The binder covers a patch of its target made from two helices that follow one another in the chain, together with the loops beside them. Much of this surface is greasy, with methionine, valine and isoleucine side chains and one exposed tyrosine. Around it stand several positively charged arginines and a lysine, and stretches of backbone offer hydrogen bonds. A good partner must therefore fill the greasy parts, answer the positive charges and satisfy the polar backbone. The target is the crossover junction endodeoxyribonuclease RuvC, a bacterial enzyme that cuts the four-way DNA junctions formed during recombination.

Target sequence: MIILGIDPGSVITGYGVITKQGRHCKLIECGAIRTKSGQALPDRLKQIYDGLCQVIDTHKPEQVAIESMFAGRYPKAALTLGHARGVALLAVANRDLPVSEYAPREVKMAVVGVGAASKEQVQYMVRAILKLPRVPKPADAADAVAIALCHTQRTLGRI

The binder is a small helical protein of 63 residues.

Starting binder sequence: NEDAGATEEERTARSYRFADLYLEVMRRLNQEDKEALFKAVGGNPEKATSATVRELERVLAAL

In the starting design, helix 1 of the binder did most of the work. Its Y16 packed on the target's A128 and K131 and hydrogen-bonded to the backbone of L132, while Y22 packed on V112 and M125 and hydrogen-bonded to the backbone of V112. L23 and A19 packed nearby, D20 formed a salt bridge with K131, and E24 formed one with the target's R23. From helix 2, F38 packed on V112, V114 and Q121. In the loop that followed, N44, P45 and E46 gathered around Y124, and E46 also paired with R127.

Structures and outcomes here are all computed: each change in binding is a forecast, and none was measured. Each variant was compared with the working design, the best binder found up to that point.

## Variant 1: G43->Y

G43 sat in the binder's loop between helix 2 and helix 3, where it made only slight contact with the target's V112, Q121 and M125. The mutation put a large aromatic ring where there had been no side chain at all.

The G43->Y variant was predicted to bind the target less tightly than the working design, which stayed as it was. The new tyrosine could not be placed with confidence, so its contacts are unknown. A likely reason is size: a bulky ring may not fit where a glycine had lain close to the target.

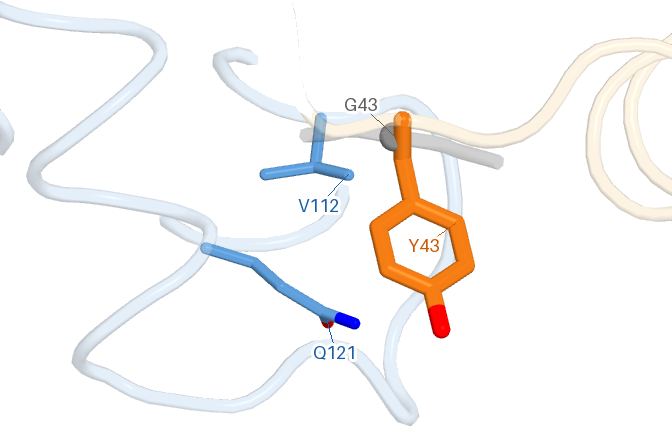
Close-up of G43->Y, with the old side chain in gray, the new one in orange and the target's V112 and Q121 in blue. Each close-up shows one of several predicted models, with close polar atoms joined by dashes; the discussion ignores those that don't recur across predictions.

## Variant 2: E35->V and E55->R

E35, on helix 2 of the binder, came only lightly near the target's V114. E55, on helix 3, had no steady contact with the target. The first mutation exchanged a negative charge for a small greasy side chain, and the second reversed a charge.

With both mutations made, recognition of the target was predicted to improve by a large margin, and the pair was carried into the working design. Yet the contacts hardly changed: V35 still only grazed V114, and R55 still touched nothing steadily. Valine is the more natural neighbor for another valine, but that is a thin explanation for so large a gain, and the two mutations were not separated.

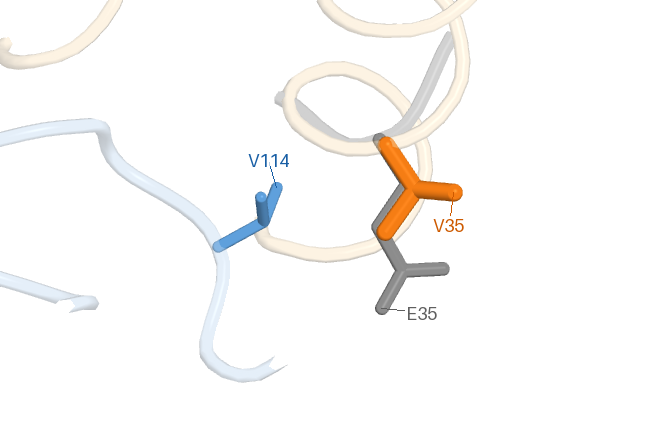
Close-up of E35->V, with the target's V114 drawn.

## Variant 3: M26->L and E46->D

M26, on helix 1 of the binder, lay lightly against the target's V112 and G113. E46, in the loop, packed on Y124 and formed a salt bridge with R127. Both mutations were conservative: one greasy side chain for another, and one acid for a shorter acid.

Taken together, the two mutations may well weaken binding relative to the working design, according to the prediction, and they were not kept. D46 held on to both of E46's contacts, and L26 packed on G113. The binder's A19 moved its packing from M125 to I129. Nothing in these contacts accounts for the loss, and neither mutation can be singled out.

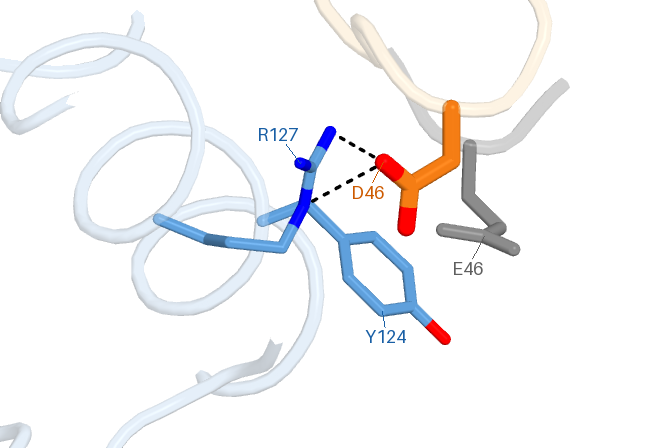
Close-up of E46->D, with the target's Y124 and R127 drawn.

## Variant 4: R27->D and F38->T

R27, on helix 1 of the binder, sat close to the target's R23, an uncomfortable meeting of two positive charges. F38, on helix 2, packed on V112, V114 and Q121. The variant reversed the charge at the first position and replaced the aromatic ring at the second with a small polar side chain.

The binder with R27->D and F38->T was predicted to underperform the working design by a wide margin, and it was set aside. Neither new side chain could be placed with confidence. Threonine is too small to cover what phenylalanine had covered, which may have contributed, although the pair leaves the blame undivided.

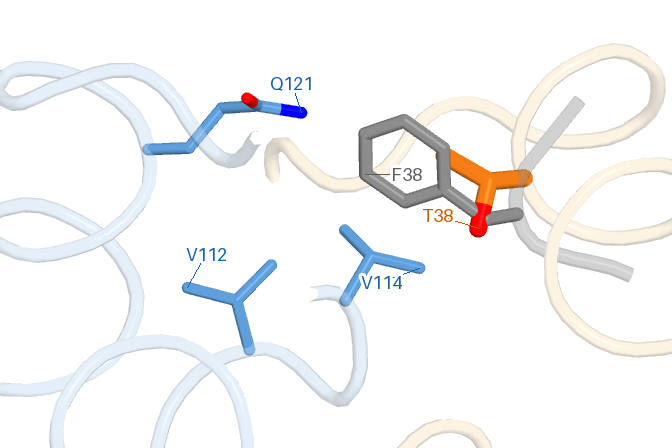
Close-up of F38->T, with the target's V112, V114 and Q121 drawn.

## Variant 5: T12->Q and K34->R

T12, near the start of the binder's helix 1, lightly touched the target's R127. K34, on helix 2, lay lightly against G113 and V114. Both mutations lengthened the side chain while keeping its character, polar in one case and positive in the other.

Binding to the target under T12->Q and K34->R was predicted to be improved, and both were carried forward. Q12 now came near P133, and R34 reached M109 as well as G113 and V114. All of these contacts were slight. Longer side chains may simply have touched more of the target, but the gain cannot be assigned to either one.

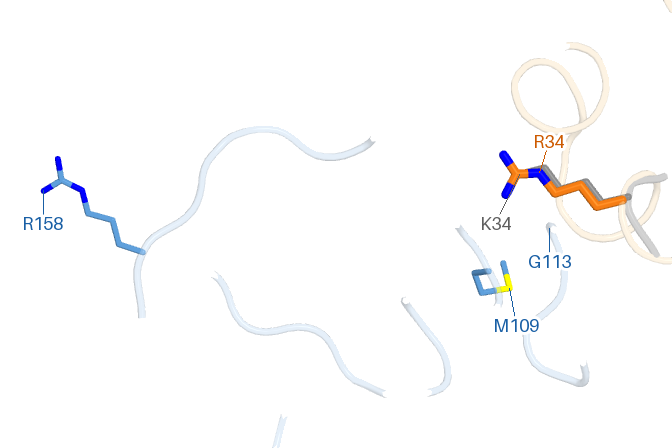
Close-up of K34->R, with the target's M109, G113 and R158 drawn.

## Variant 6: L23->Q

L23 lay in the middle of the binder's helix 1 and packed on the target's M125 and I129. This single mutation replaced a purely greasy side chain with one of similar size that ends in a polar amide.

The L23->Q variant was predicted to bind the target more tightly than the working design, and it became the new one. Q23 still packed on I129, and it gained hydrogen bonds to the backbone of V111 and to Q153. A19 moved from M125 to I129, and M26 lost its packing on G113. The likely reason is that the amide could satisfy polar groups that leucine had left without a partner.

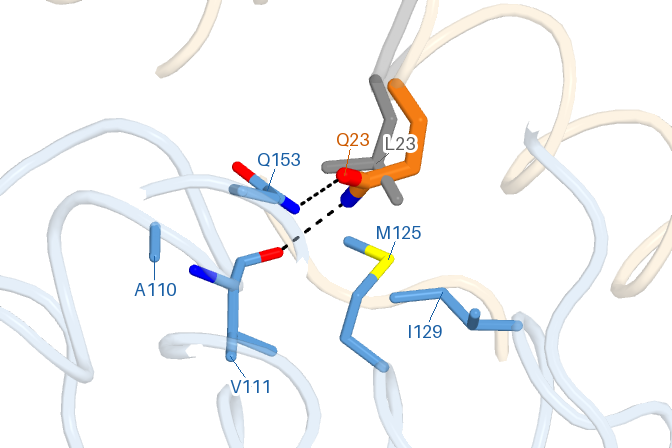
Close-up of L23->Q, with the target's A110, V111, M125, I129 and Q153 drawn.

## Variant 7: A19->V and E46->T

A19, on the binder's helix 1, now packed on the target's A128 and I129. E46 still packed on Y124 and paired with R127. The variant enlarged the first side chain slightly and removed the charge from the second.

With A19->V and E46->T made, recognition of the target was predicted to deteriorate badly, and the working design was retained. V19 packed on M125 as well as A128 and I129, but the binder's Q23 lost both its hydrogen bonds. T46 kept Y124 and gave up the salt bridge, since threonine has no charge to offer R127. How much each mutation cost is unknown.

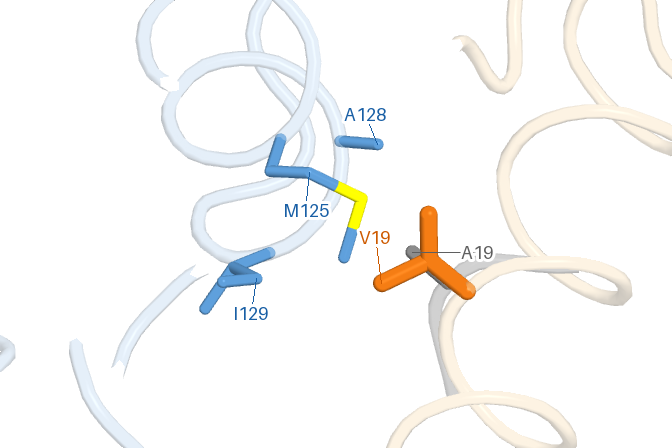
Close-up of A19->V, with the target's M125, A128 and I129 drawn.

## Variant 8: R27->E and E46->R

R27 of the binder still faced the like charge of the target's R23, and E46 still paired with R127. This variant reversed the charge at both positions.

Taken together, these mutations may well leave binding as tight as in the working design, by the prediction, and they were not adopted. E27 formed a salt bridge with the target's R23, but the binder's E24 lost its own bridge to that same arginine. R46 packed on Y124 without any charge pairing, and A19 lost I129. One new charge pair probably offset the pairs given up.

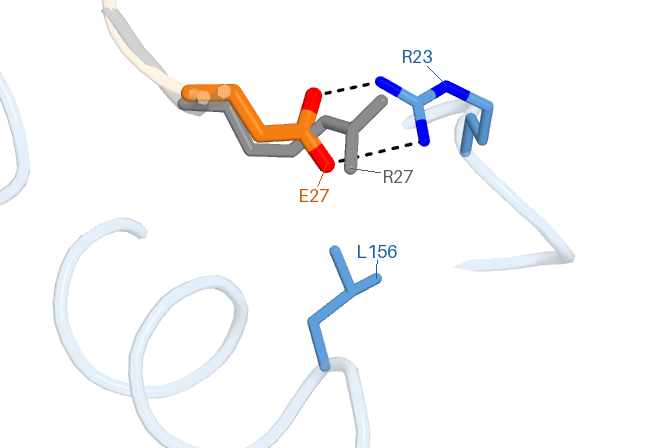
Close-up of R27->E, with the target's R23 and L156 drawn.

## Variant 9: R34->Y and G43->N

R34, on helix 2 of the binder, lay lightly against the target's M109, G113 and V114. G43, in the loop, grazed V112, Q121 and M125. The variant placed an aromatic ring at the first position and a small polar side chain at the second.

The binder with R34->Y and G43->N was predicted to match the working design, which did not change. Y34 packed on G113 and hydrogen-bonded to its backbone, while N43 packed on V112 and Q121 and hydrogen-bonded to Q121. Y16 and M26 also gained packing. Against this, F38 lost its packing on V112, V114 and Q121, which may be why the new contacts brought no net gain.

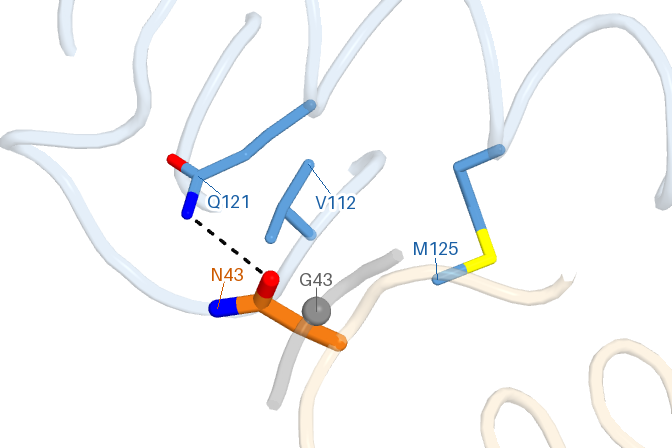
Close-up of G43->N, with the target's V112, Q121 and M125 drawn.

## Variant 10: Q31->E

Q31, at the start of the binder's helix 2, packed on the target's M109. The mutation kept nearly the same size and shape but added a negative charge.

Binding to the target under Q31->E was predicted to be preserved, so the working design stood. E31 formed a salt bridge with R105 in place of the packing on M109, and Y16 gained packing on L132. The likely reading is an even exchange, a charge pair for a greasy contact.

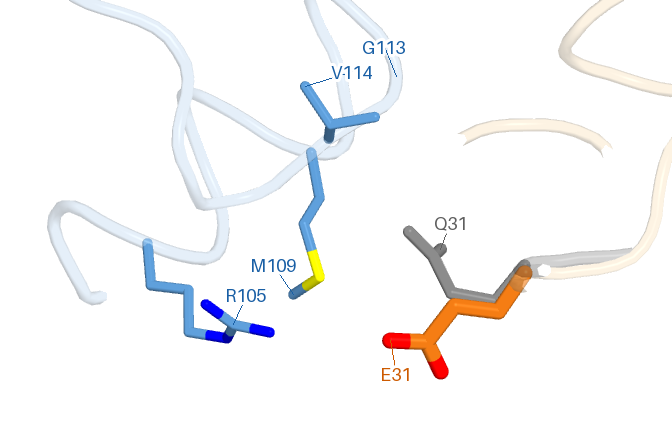
Close-up of Q31->E, with the target's R105, M109, G113 and V114 drawn.

## Variant 11: E24->V

E24, on helix 1 of the binder, formed a salt bridge with the target's R23. The mutation put a greasy, uncharged side chain in its place.

The E24->V variant was predicted to bind the target far less tightly than the working design, and it was dropped. V24 could not be placed with confidence. Valine cannot pair with an arginine, and here the binder's own R27 remained nearby with no acid to balance the positive charges, a plausible cause of the loss.

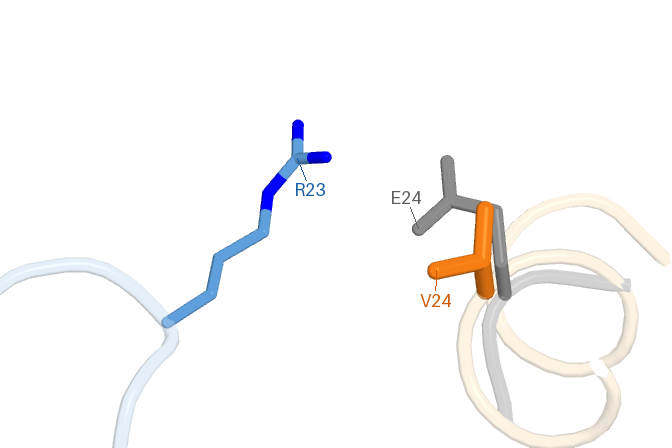
Close-up of E24->V, with the variant laid onto the earlier design's pose and the target's R23 drawn.

## Variant 12: P45->K and E46->R

P45, in the binder's loop, packed on the target's Y124, M125 and A128. Its neighbor E46 packed on Y124 and paired with R127. The variant brought two positive charges into this short stretch.

With P45->K and E46->R made, recognition of the target was predicted to deteriorate severely, and neither was kept. The whole binder shifted in the model. K45 held no steady contact, R46 only grazed Q121, Q23 lost both its hydrogen bonds, and F38 lost Q121. Repulsion between the added positive charges and R127 is a reasonable suspect.

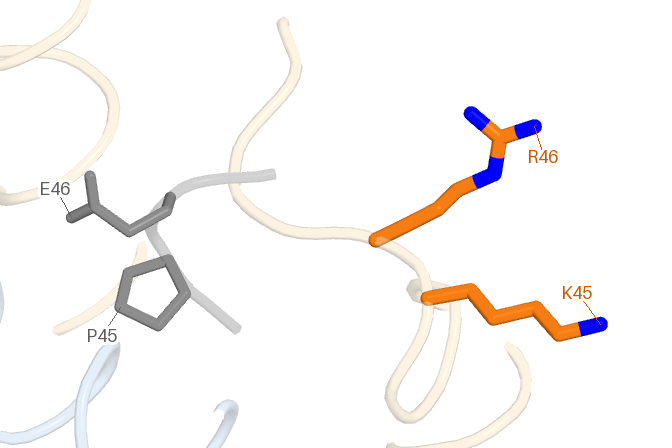
Close-up of P45->K and E46->R, with the old binder laid onto the new pose and no target residue close enough to be drawn.

## Variant 13: Y22->N and P45->L

Y22, on the binder's helix 1, packed on the target's V112 and M125 and hydrogen-bonded to the backbone of V112. P45 packed on Y124, M125 and A128. The variant removed an aromatic ring and exchanged a rigid proline for a flexible leucine.

Taken together, these mutations may well bind the target much less tightly than the working design, the prediction suggested, and they were rejected. N22 kept the hydrogen bond and M125 but lost V112. L45 packed on Q121 and Y124 only. Q23 again lost its hydrogen bonds, and F38 lost Q121, while Y16 gained L132 and F18 gained M125. Asparagine's small side chain probably covered the greasy surface poorly, though the leucine may share the fault.

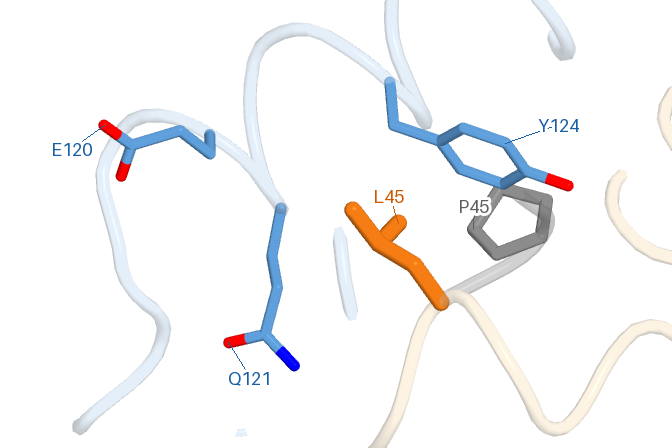
Close-up of P45->L, with the old binder laid onto the new pose and the target's E120, Q121 and Y124 drawn.

## Variant 14: Q23->R and E46->A

The binder's Q23 packed on the target's I129 and hydrogen-bonded to Q153 and to the backbone of V111. E46 packed on Y124 and paired with R127. The variant put a long, charged side chain at the first position and a small, neutral one at the second.

The binder with Q23->R and E46->A was predicted to fall far short of the working design, which was kept. The binder's new R23 packed on I129 but made neither hydrogen bond, A46 kept only Y124, and A19 lost I129. The loss of polar and charged partners together likely explains the result, without showing which mattered more.

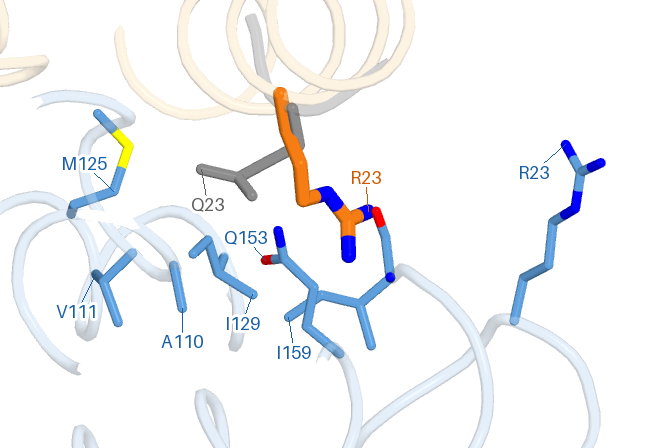
Close-up of Q23->R, with the target's R23, A110, V111, M125, I129, Q153 and I159 drawn.

## Variant 15: R27->L and E46->D

R27 of the binder sat near the target's R23, and E46 packed on Y124 and paired with R127. The variant removed the charge at the first position and shortened the acid at the second.

Binding to the target under R27->L and E46->D was predicted to be preserved, and the working design was left alone. L27 packed on Q153. D46 kept the salt bridge but lost Y124, while Q12 gained a hydrogen bond to R127 and Y16 gained L132. Relief from the like charges may have balanced the shorter acid's lost packing.

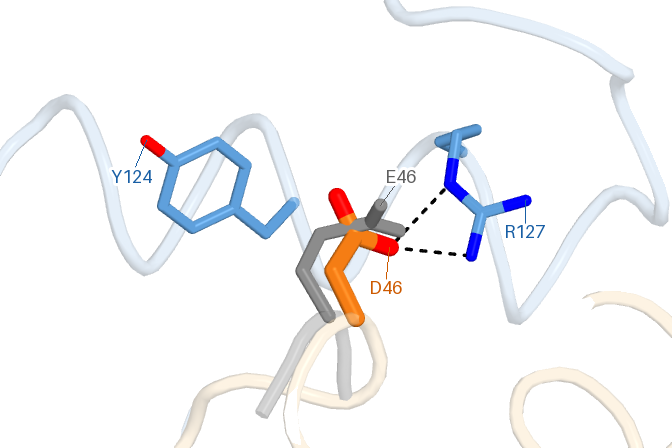
Close-up of E46->D, with the target's Y124 and R127 drawn.

## Variant 16: S15->Y and F38->E

S15, on the binder's helix 1, hydrogen-bonded to the target's R127. F38 packed on V112, V114 and Q121. The variant replaced a small side chain with a large one and an aromatic ring with a negative charge.

The S15->Y, F38->E variant was predicted to bind the target far less tightly than the working design, and it was discarded. Neither new side chain could be placed with confidence. A charged glutamate is poorly suited to sit against two valines, though the bulky Y15 may also have done harm.

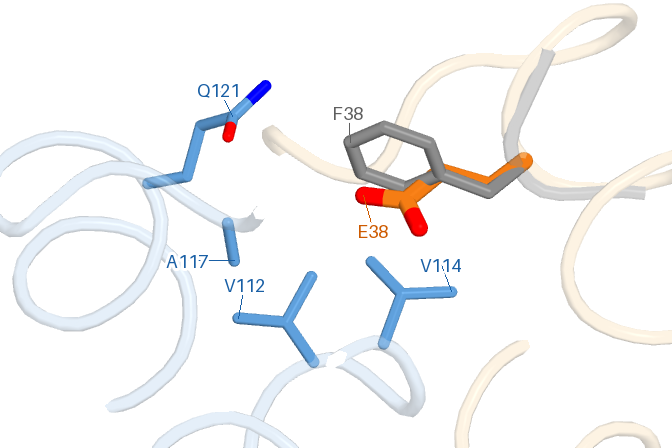
Close-up of F38->E, with the variant laid onto the earlier design's pose and the target's V112, V114, A117 and Q121 drawn.

## Variant 17: Y16->L and G43->F

Y16, on the binder's helix 1, packed on the target's A128 and K131 and hydrogen-bonded to the backbone of L132. G43 grazed V112, Q121 and M125. The variant removed one aromatic ring and introduced another.

With Y16->L and G43->F made, recognition of the target was predicted to deteriorate greatly, and the working design remained. Neither new side chain could be placed with confidence. Leucine has no hydroxyl with which to replace the hydrogen bond to L132, one likely cost among possibly several.

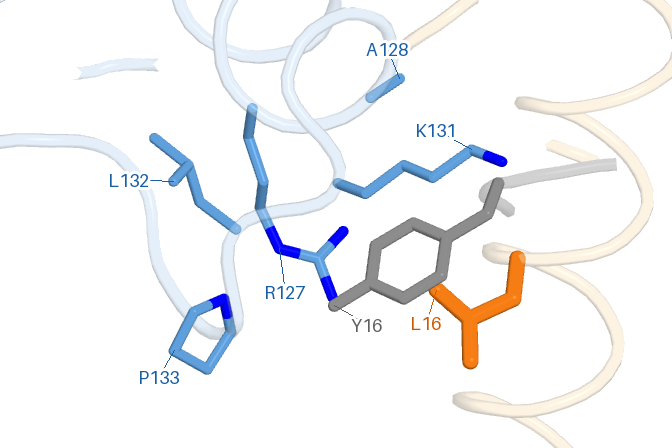
Close-up of Y16->L, with the target's R127, A128, K131, L132 and P133 drawn.

## The best design

The best design overall was the one reached with L23->Q, which also carried E35->V, E55->R, T12->Q and K34->R. It was predicted to bind far more tightly than the starting binder.

Final binder sequence: NEDAGATEEERQARSYRFADLYQEVMRRLNQEDRVALFKAVGGNPEKATSATVRRLERVLAAL

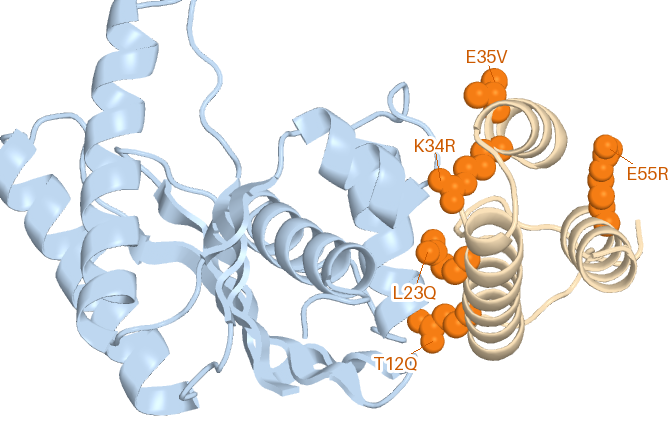
The whole final complex, with the target in pale blue, the binder in pale orange and the side chains that differ from the start shown as orange spheres.

## What this target wants from a binder

The predictions favor a binder whose helix 1 mixes aromatic, polar and acidic side chains. Position 23 gives the clearest lesson, because L23->Q was tested alone: a neutral amide that reaches Q153 and the backbone of V111 is favored over leucine. Arginine there coincided with a large loss, though alongside another mutation. Position 24 wants an acid to meet the target's R23. Position 27 is more forgiving, since glutamate and leucine were each tolerated in a pair, but neither brought a gain.

Aromatic side chains appear to suit positions 16, 22 and 38, which cover greasy surface, and at 16 and 22 they also hydrogen-bond to backbone. Every replacement at these positions came with a large predicted loss, but always beside a second mutation. The same caution applies to keeping S15 and A19 small and P45 a proline.

Position 46 favors an acid facing R127, though not strictly: arginine was tolerated when E27 was present, and aspartate gave mixed results. Position 43 should avoid large aromatic rings, while asparagine was tolerated there. Position 31 accepts either glutamine or glutamate. Finally, the large gain that came with V35 and R55 is a reminder that contacts do not explain everything, and that paired mutations need separating before either is trusted.